Scientist: A phenylalanine on one of the target's helices sits ringed by side chains from both antibody chains. The target is a pleckstrin homology (PH) domain-containing protein from Nocardioides, and the binder is an antibody Fv.

Target: MPNMSSTSWDKTASLYDGPRAVGGRLHVTPDQRLQFRPHGFDRALGGRTLDIGLDTTTRLSRTKRTWFAPRRHVLVETADGTRARPLVNGAADLIERLAGAARTAGANPDVDNH

Starting design: VH: QVQLQESGPGLVKPSETLSLTCTVSGGSVTSSNYFWGWIRQPPGKGLEWIGSILRRETTFYNPSLKSRVTISVDTSKNQFSLKMNSMTAADTAVYYCARQTPMPDKGIGYETSIGIDYWGQGTLVTVSS VL: QSALTQPPSVSGAPGQRVAISCTGSSAIDFGIYGPHWYQQLPRTAPKLLIYGNSNRPSGVPDRFSGSQSGTSASLVITGLQPEDEADYFCQSLDLKDDAMVFGTGTKVTVL

Folding the sequences together gives this model.
């Protein structure tokens, strides 16, 4: 049976990218991809897009707060060594959605949602 | 210290084209980290972003104005300019030039969202026959 | 057509606290640090007052501060002074149109 949930997810988010927390839209697609599109101003300054197939996901976790990174973010790790660090409201919910999407895509990530 | 100064006509006839220039001192219009923008304010009303330019070529425009606005850079004079076609009485406003940048966050080493750190003094443009 | 909504006016007596809200649609990027705030004294250009939620440029008194909840942001003025009588605008980015947006503006009156 196909999609019975509102598993697509689309929110304003930030993505850590060098010295900036770049603002944009974060999206989990029906075909199980994690995508990020920065605001055009930030992209013109070198802010990156993100487009990860969740079938490659190996680990999903929440990072701890530190004094030099005071907000917790989600860490998405993939088999090719990619590490994406989105910061959103509702990080625990995002991890559960990403885990579901990854399993639907055939992955079995290690999940640490503490 | 950066300073911005608007110049151009104070009076424009309806249907004609507005041309304004902003002269930048204390910095370069081709700086890799600064957008150069135009904002307007009708008398007694709020602020409206018109558009911005980065490094001469990368432009962003307010969707409601995009069809009649062009922003450009003259690197030899260290200036950027606004051209707005088809002026009407509703375009009567004070026009500001501005410098825009990601704002440094105290104490953590990340930059915040893009904002305006320097404004020109503004120039009133009246659209009247 | 995204906007940032602010109350048209607020007022207070000298020494009092006033707060100015700034509320945007889901397309608005307050980021993790909130919007920027500008003060416009009568017949002058706006100037940067608060950036990234609660950072103050040099020369801005500490009676000005910003805060953010998950749904809106506020500029707070404590110890209100006669010279604080001005218009105040919040500013952020609109993610749908790759645009910069300002709040509708709030006039602060000192009674």
């Amino acid at each position: 049976m196909p999609n019975m949930s509102s598993t697509s997810w689309d929110k304003t988010a930030s993505l850590y990218d060098g010295p900036r927390a770049v603002g944009g839209r974060l999206h989990v697609t029906p075909d199980q991809r994690l995508q990020f599109r920065p605001h055009g101003f930030d992209r013109a300054l070198g802010g990156r897009t993100l487009d990860i197939g969740l079938d490659t996901t190996t680990r999903l976790s929440r990072t701890k707060r530190t004094w030099f990174a005071p907000r917790r973010h989600v860490l998405v790790e993939t088999a090719d060594g990619t590490r994406a660090r989105p910061l959103v409201n509702g990080a625990a919910d995002l991890i559960e959605r990403l885990a579901g999407a990854a399993r639907t895509a055939g992955a079995n990530p290690d999940v640490d949602n503490h | 210290q950066v300073q911005l100064q608007e110049s151009g006509p104070g009076l424009v006839k309806p249907s004609e084209t507005l041309s304004l220039t902003c002269t930048v001192s204390g910095g370069s219009v081709t700086s890799s980290n600064y957008f150069w923008g135009w904002i307007r304010q009708p008398p007694g009303k709020g602020l409206e972003w018109i558009g911005s330019i980065l490094r001469r070529e990368t432009t962003f425009y307010n969707p409601s104005l995009k069809s009649r606005v062009t922003i450009s850079v003259d690197t030899s004079k260290n200036q950027f300019s606004l051209k707005m076609n088809s002026m009407t009485a509703a375009d009567t406003a004070v026009y500001y030039c501005a410098r825009q940048t990601p704002m440094p966050d105290k104490g953590i080493g990340y930059e915040t969202s893009i904002g305006i750190d320097y404004w020109g003094q503004g120039t009133l443009v009246t659209v009247s026959s | 057509q995204s906007a940032l909504t602010q109350p048209p006016s607020v007022s207070g007596a000298p020494g009092q606290r006033v707060a100015i809200s700034c509320t945007g649609s889901s397309a608005i990027d307050f980021g993790i640090y909130g919007p920027h705030w500008y003060q416009q004294l009568p017949r002058t250009a706006p100037k940067l007052l608060i950036y990234g939620n609660s950072n103050r440029p040099s020369g801005v008194p500490d009676r000005f501060s910003g805060s953010q909840s998950g749904t809106s942001a506020s500029l707070v003025i404590t110890g209100l002074q006669p010279e604080d009588e001005a218009d105040y605008f919040c500013q952020s980015l609109d993610l749908k149109d790759d645009a910069m947006v300002f709040g509708t503006g709030t006039k602060v009156t000192v009674l």

Colleague: That residue is Phe41. Numbering runs sequentially along each chain; H: and L: mark the heavy and light chains, and unprefixed residues are the target's. Every structure and outcome here is computed, not measured. Each mutant is compared with the parent, the best design so far.

Scientist: Take H:E111R with L:L93K. H:Glu111 hydrogen-bonds to Pro19, backbone to backbone, and touches Arg20; L:Leu93 rests against His39 and Phe41. Where does this mutant stand?

Colleague: Far behind the parent in predicted binding, with no reliable placement. Positive charges beside Arg20 and against the Phe41 ring could each be responsible.

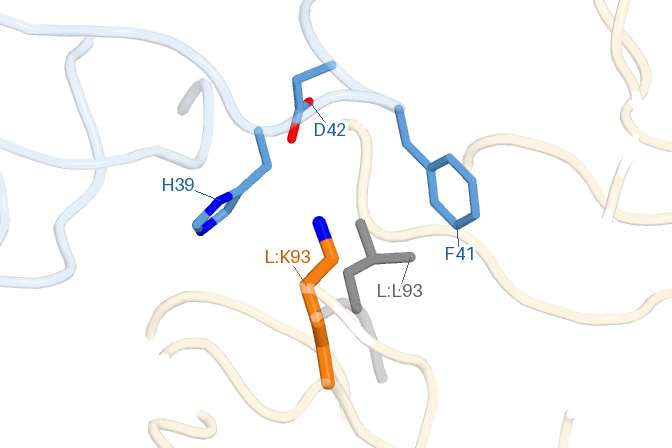
L:L93K near His39, Phe41 and Asp42, with the old side chain gray, the new one orange and target residues blue. Throughout, dashed lines are the polar contacts of just the one model drawn; the text follows the consensus of the predictions, so the two can differ.

Scientist: Tell me whether H:F35V, H:S52R and H:Q100E affect binding. H:Phe35 covers Phe41, Ala44 and Leu45, H:Ser52 touches Phe41, and H:Gln100 grazes it.

Colleague: They seem to: predicted binding weakens sharply, and the arrangement becomes uncertain. Removing a ring and adding charges probably spoils the nonpolar pocket around Phe41.

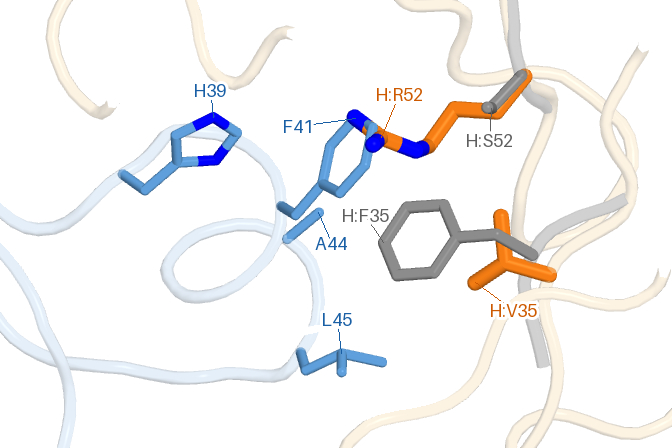
H:F35V and H:S52R, overlaid on the parent's pose, near Phe41, Ala44 and Leu45.

Scientist: H:Phe60 lies across Gly40, Phe41 and Ala44, and H:Ile114 meets Phe41. Does H:F60S with H:I114R outperform the parent?

Colleague: No, it is predicted to underperform badly, without a dependable pose. Both changes put polar groups where greasy side chains suit the helix.

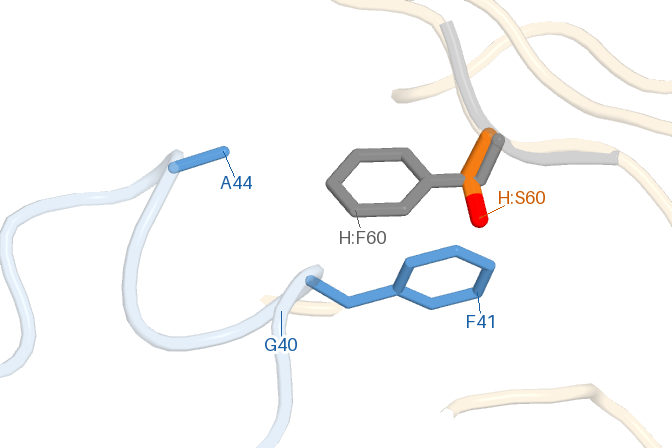
H:F60S, overlaid on the parent's pose, near Gly40, Phe41 and Ala44.

Scientist: Where do H:R55W, H:E111Y and L:D29S leave us? H:Arg55 hydrogen-bonds to Ala44's backbone, H:Glu111 to Pro19's, and L:Asp29 touches Thr12.

Colleague: Behind the parent, by prediction. H:Trp55 finds no lasting contact, H:Tyr111 only skims Pro19 through Ala21, and L:Ser29 still touches Thr12. The lost hydrogen bonds may explain it.

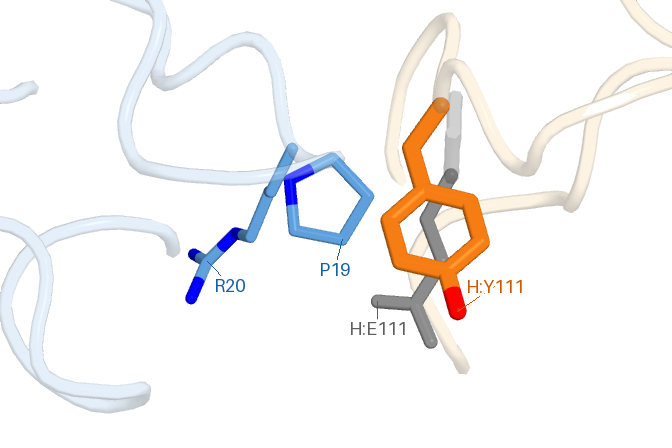
H:E111Y near Pro19 and Arg20.

Scientist: Do H:R55E, H:G109Q and L:D98E affect binding? H:Arg55 holds Ala44's backbone, H:Gly109 brushes Pro19, and L:Asp98 pairs with Arg37 and hydrogen-bonds to Gly40's backbone.

Colleague: Apparently: modelled binding drops steeply, and no pose is trustworthy. Glutamate keeps the charge of L:Asp98 but may overreach Gly40, though either other change could be the cause.

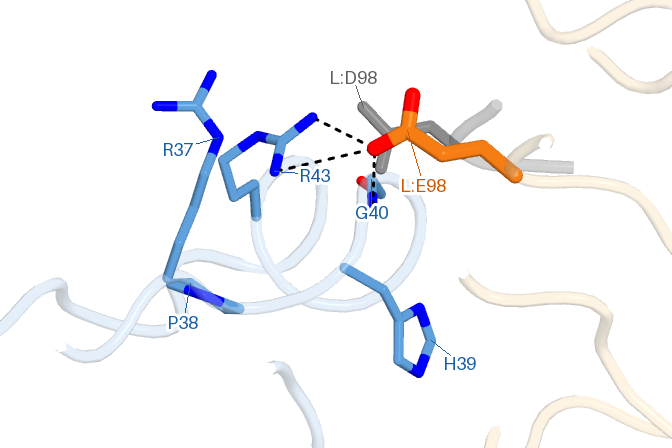
L:D98E near Arg37, Gly40 and Arg43.

Scientist: H:Pro102 touches Leu45, and H:Glu111 lies along Pro19 and Arg20. Does H:P102L with H:E111D outperform the parent?

Colleague: Yes, in the prediction, and it becomes the parent. H:Leu102 keeps the Leu45 contact, H:Asp111 merely brushes Ala21, and L:Asp29 gains a hydrogen bond to Thr12. Leucine plausibly suits its nonpolar neighbour, but the contacts don't clearly explain the gain.

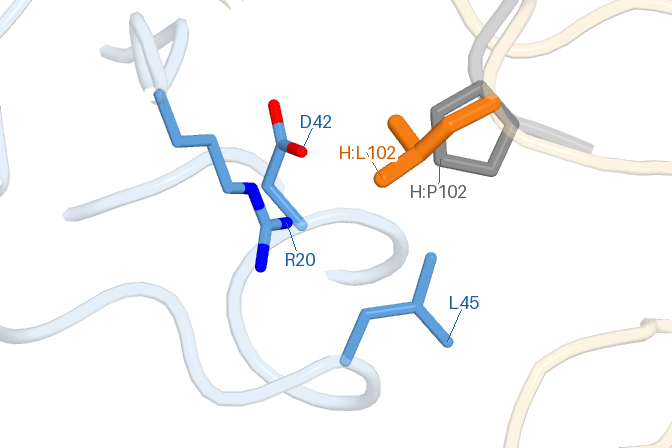
H:P102L near Arg20, Asp42 and Leu45.

Scientist: Where does H:R55M with L:Y33H stand? H:Arg55 bonds to Ala44's backbone; L:Tyr33 touches His39 and hydrogen-bonds to Asp42 and Gly23's backbone.

Colleague: Behind, as modelled. H:Met55 has no stable partner. L:His33 keeps Gly23 and adds Ser14 and Val22, but loses His39 and Asp42. Methionine cannot replace arginine's hydrogen bond, and histidine may be too short to reach the helix.

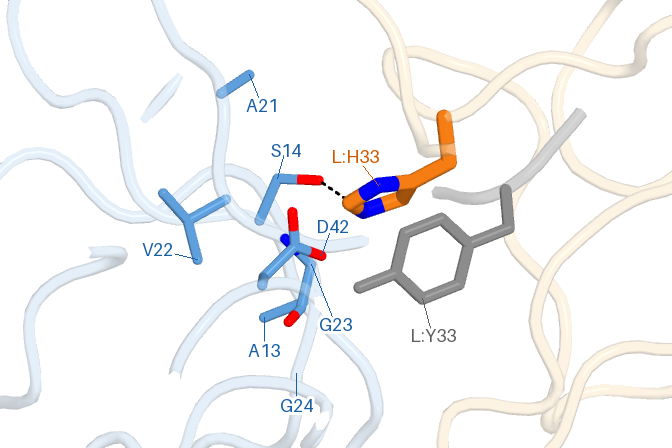
L:Y33H near Ser14, Val22, Gly23 and Asp42.

Scientist: Tell me whether H:F60Y with L:L93S matters. Both old residues flank Phe41, with H:Phe60 also on Gly40 and Ala44, and L:Leu93 on His39.

Colleague: It seems to: predicted binding is much weaker and the placement unresolved. The tyrosine hydroxyl may fit poorly there, or serine may leave a cavity.

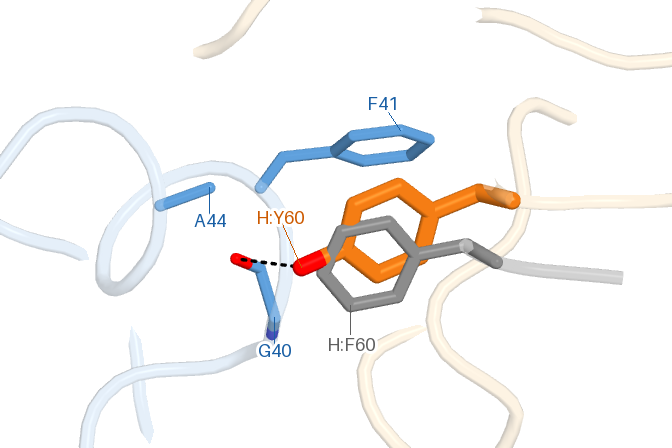
H:F60Y near Gly40, Phe41 and Ala44.

Scientist: L:Gly31's backbone hydrogen-bonds to Arg71, while L:Asp98 engages Arg37, His39 and Gly40. Does L:G31D with L:D98L outperform the parent?

Colleague: No, it falls far short in the prediction, with no credible pose. Leucine cannot form the salt bridge or side-chain hydrogen bond, and replacing glycine may strain its loop.

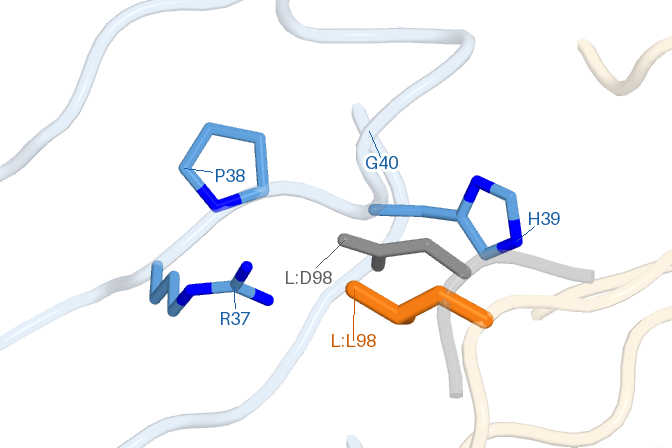
L:D98L, overlaid on the parent's pose, near Arg37, His39 and Gly40.

Scientist: And H:F35M with H:F60N? Both phenylalanines contact Phe41 and Ala44.

Colleague: Far behind in computed binding, and its position is uncertain. Losing both rings likely dismantles the pocket for Phe41.

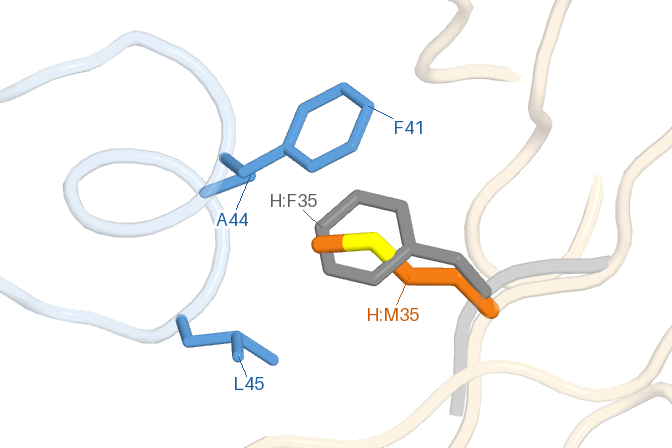
H:F35M, overlaid on the parent's pose, near Phe41, Ala44 and Leu45.

Scientist: Do H:F60L, H:T112G and L:L93I affect binding? H:Phe60 spans Gly40, Phe41 and Ala44, H:Thr112 grazes Ala21, and L:Leu93 meets His39 and Phe41.

Colleague: They appear to: predicted binding weakens. L:Ile93 keeps both partners and H:Gly112 adds backbone hydrogen bonds to Ala21 and His39, but H:Leu60 misses Ala44. Staying nonpolar may preserve the pose, while leucine covers less helix.

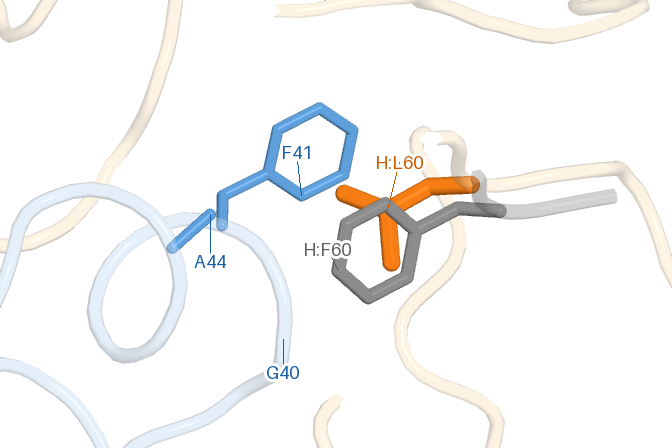
H:F60L near Gly40, Phe41 and Ala44.

Scientist: L:Leu93 sits against His39 and Phe41, and L:Leu95 against Thr12 and Gly24. Does L:L93Y with L:L95Y outperform the parent?

Colleague: Yes, it is predicted to, and it takes over as parent. L:Tyr93 keeps its partners and hydrogen-bonds to Gly40's backbone; L:Tyr95 leans on Arg25 and hydrogen-bonds to it. A broad ring with a polar tip may suit this mixed surface, though neither change is tested alone.

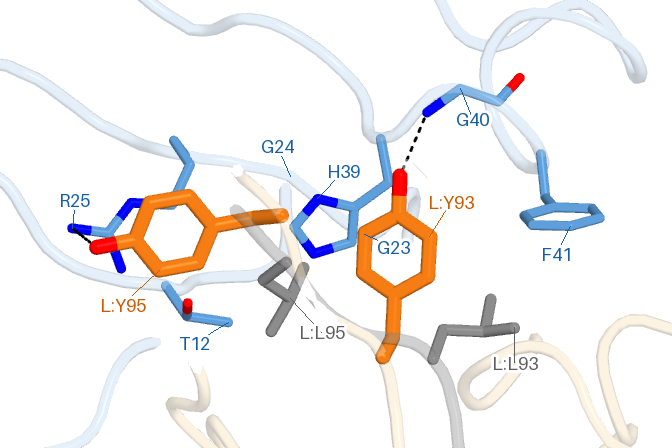
L:L93Y and L:L95Y near Arg25, His39, Gly40 and Phe41.

Scientist: Where do H:S32F, H:Y110M and H:I114F put us? H:Ser32 grazes Leu45, H:Tyr110 contacts Arg20, Ala21, Pro70 and Arg71, and H:Ile114 touches Phe41.

Colleague: Ahead in predicted binding, so this is the new parent. H:Phe32 still only grazes Leu45. H:Met110 settles among Tyr16, Pro19, Arg20 and Pro70, while H:Phe114 spans Phe41, Asp42 and Leu45. H:Asp111 gains backbone hydrogen bonds to Pro19 and Ala21. Flexible methionine and wider helix coverage could both contribute.

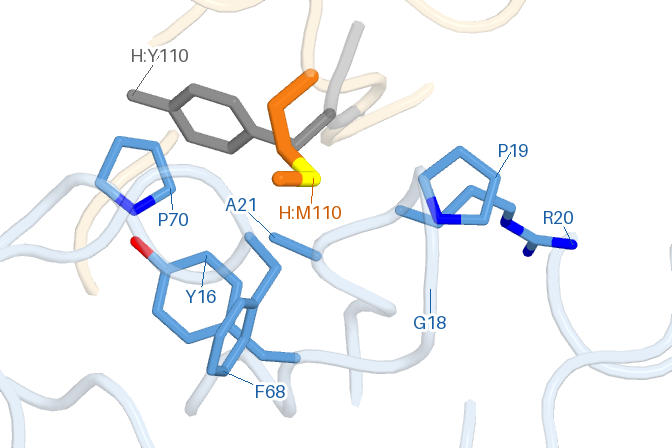
H:Y110M near Tyr16, Pro19, Arg20 and Pro70.

Scientist: Tell me whether H:T58L with L:F30L affects binding. H:Thr58 just brushes Ala44, and L:Phe30 just brushes Thr12.

Colleague: It seems to: predicted binding weakens greatly. H:Leu58 remains marginal and L:Leu30 has no consistent contact, which explains little. However, neighbouring L:Asp29 and L:Gly31 lose hydrogen bonds to Thr12 and Asn89, so L:Phe30 may brace that loop.

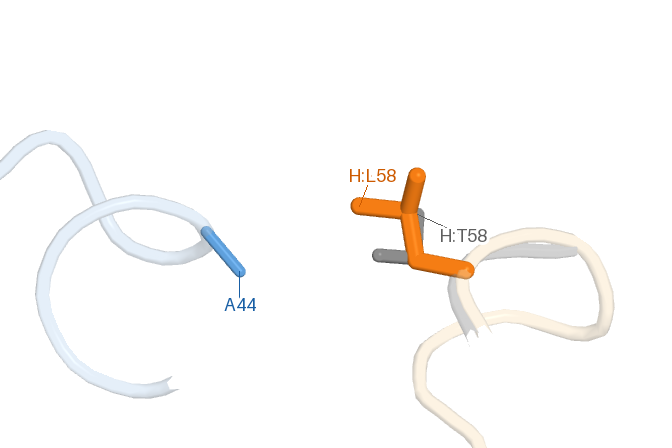
H:T58L near Ala44.

Scientist: H:Phe32 grazes Leu45, and L:Asp98 bonds to Gly40's backbone and now pairs with Arg43. Does H:F32Y with L:D98N outperform the parent?

Colleague: No, it is predicted to do far worse. H:Tyr32 stays peripheral, and L:Asn98 keeps Gly40 but loses the salt bridge. H:Ile108 and H:Met110 also leave Pro70. The missing charge is a plausible cause, though not isolated.

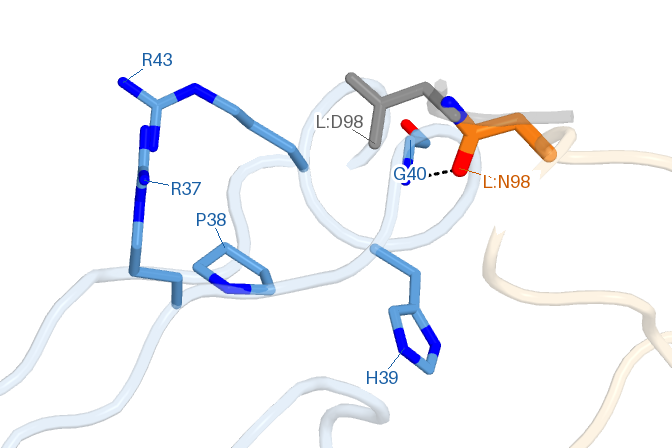
L:D98N near Arg37, Gly40 and Arg43.

Scientist: Which design is best overall?

Colleague: The one carrying H:S32F, H:P102L, H:Y110M, H:E111D, H:I114F, L:L93Y and L:L95Y. Its predicted binding is far better than the start's, with a confidently modelled interface.

Final design: VH: QVQLQESGPGLVKPSETLSLTCTVSGGSVTSFNYFWGWIRQPPGKGLEWIGSILRRETTFYNPSLKSRVTISVDTSKNQFSLKMNSMTAADTAVYYCARQTLMPDKGIGMDTSFGIDYWGQGTLVTVSS VL: QSALTQPPSVSGAPGQRVAISCTGSSAIDFGIYGPHWYQQLPRTAPKLLIYGNSNRPSGVPDRFSGSQSGTSASLVITGLQPEDEADYFCQSYDYKDDAMVFGTGTKVTVL

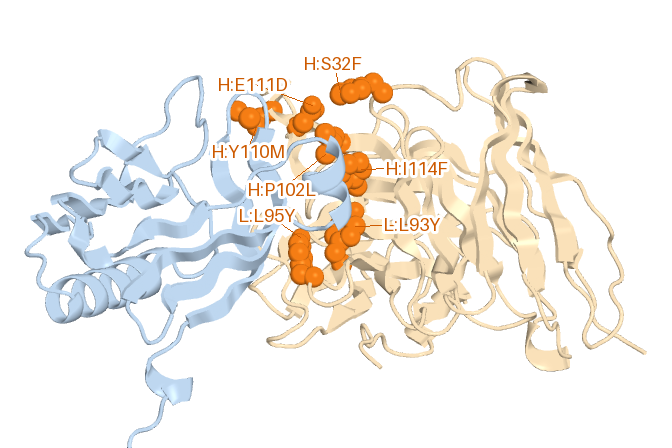
The final complex, with the target pale blue, the binder pale orange and side chains differing from the start as orange spheres.

Scientist: So what does this target want?

Colleague: The predictions favor an aromatic enclosure for Phe41, built from H:Phe35, H:Trp49, H:Phe60, H:Phe114 and L:Tyr93, with H:Leu54 and H:Leu102 on Leu45. They favor flexible, nonpolar H:Met110 between Pro19 and Pro70, L:Tyr95 against Arg25, and short acids facing arginines: L:Asp98 at Arg43, L:Asp29 at Arg25 and H:Asp105 at Arg71.

Since changes always come in groups, the warnings are inferences. Avoid new charges or smaller side chains around Phe41, and be wary of replacing H:Phe60, L:Asp98 or H:Arg55, where every mutant is predicted to bind worse. Even a residue with little contact, such as L:Phe30, may be holding its loop in place.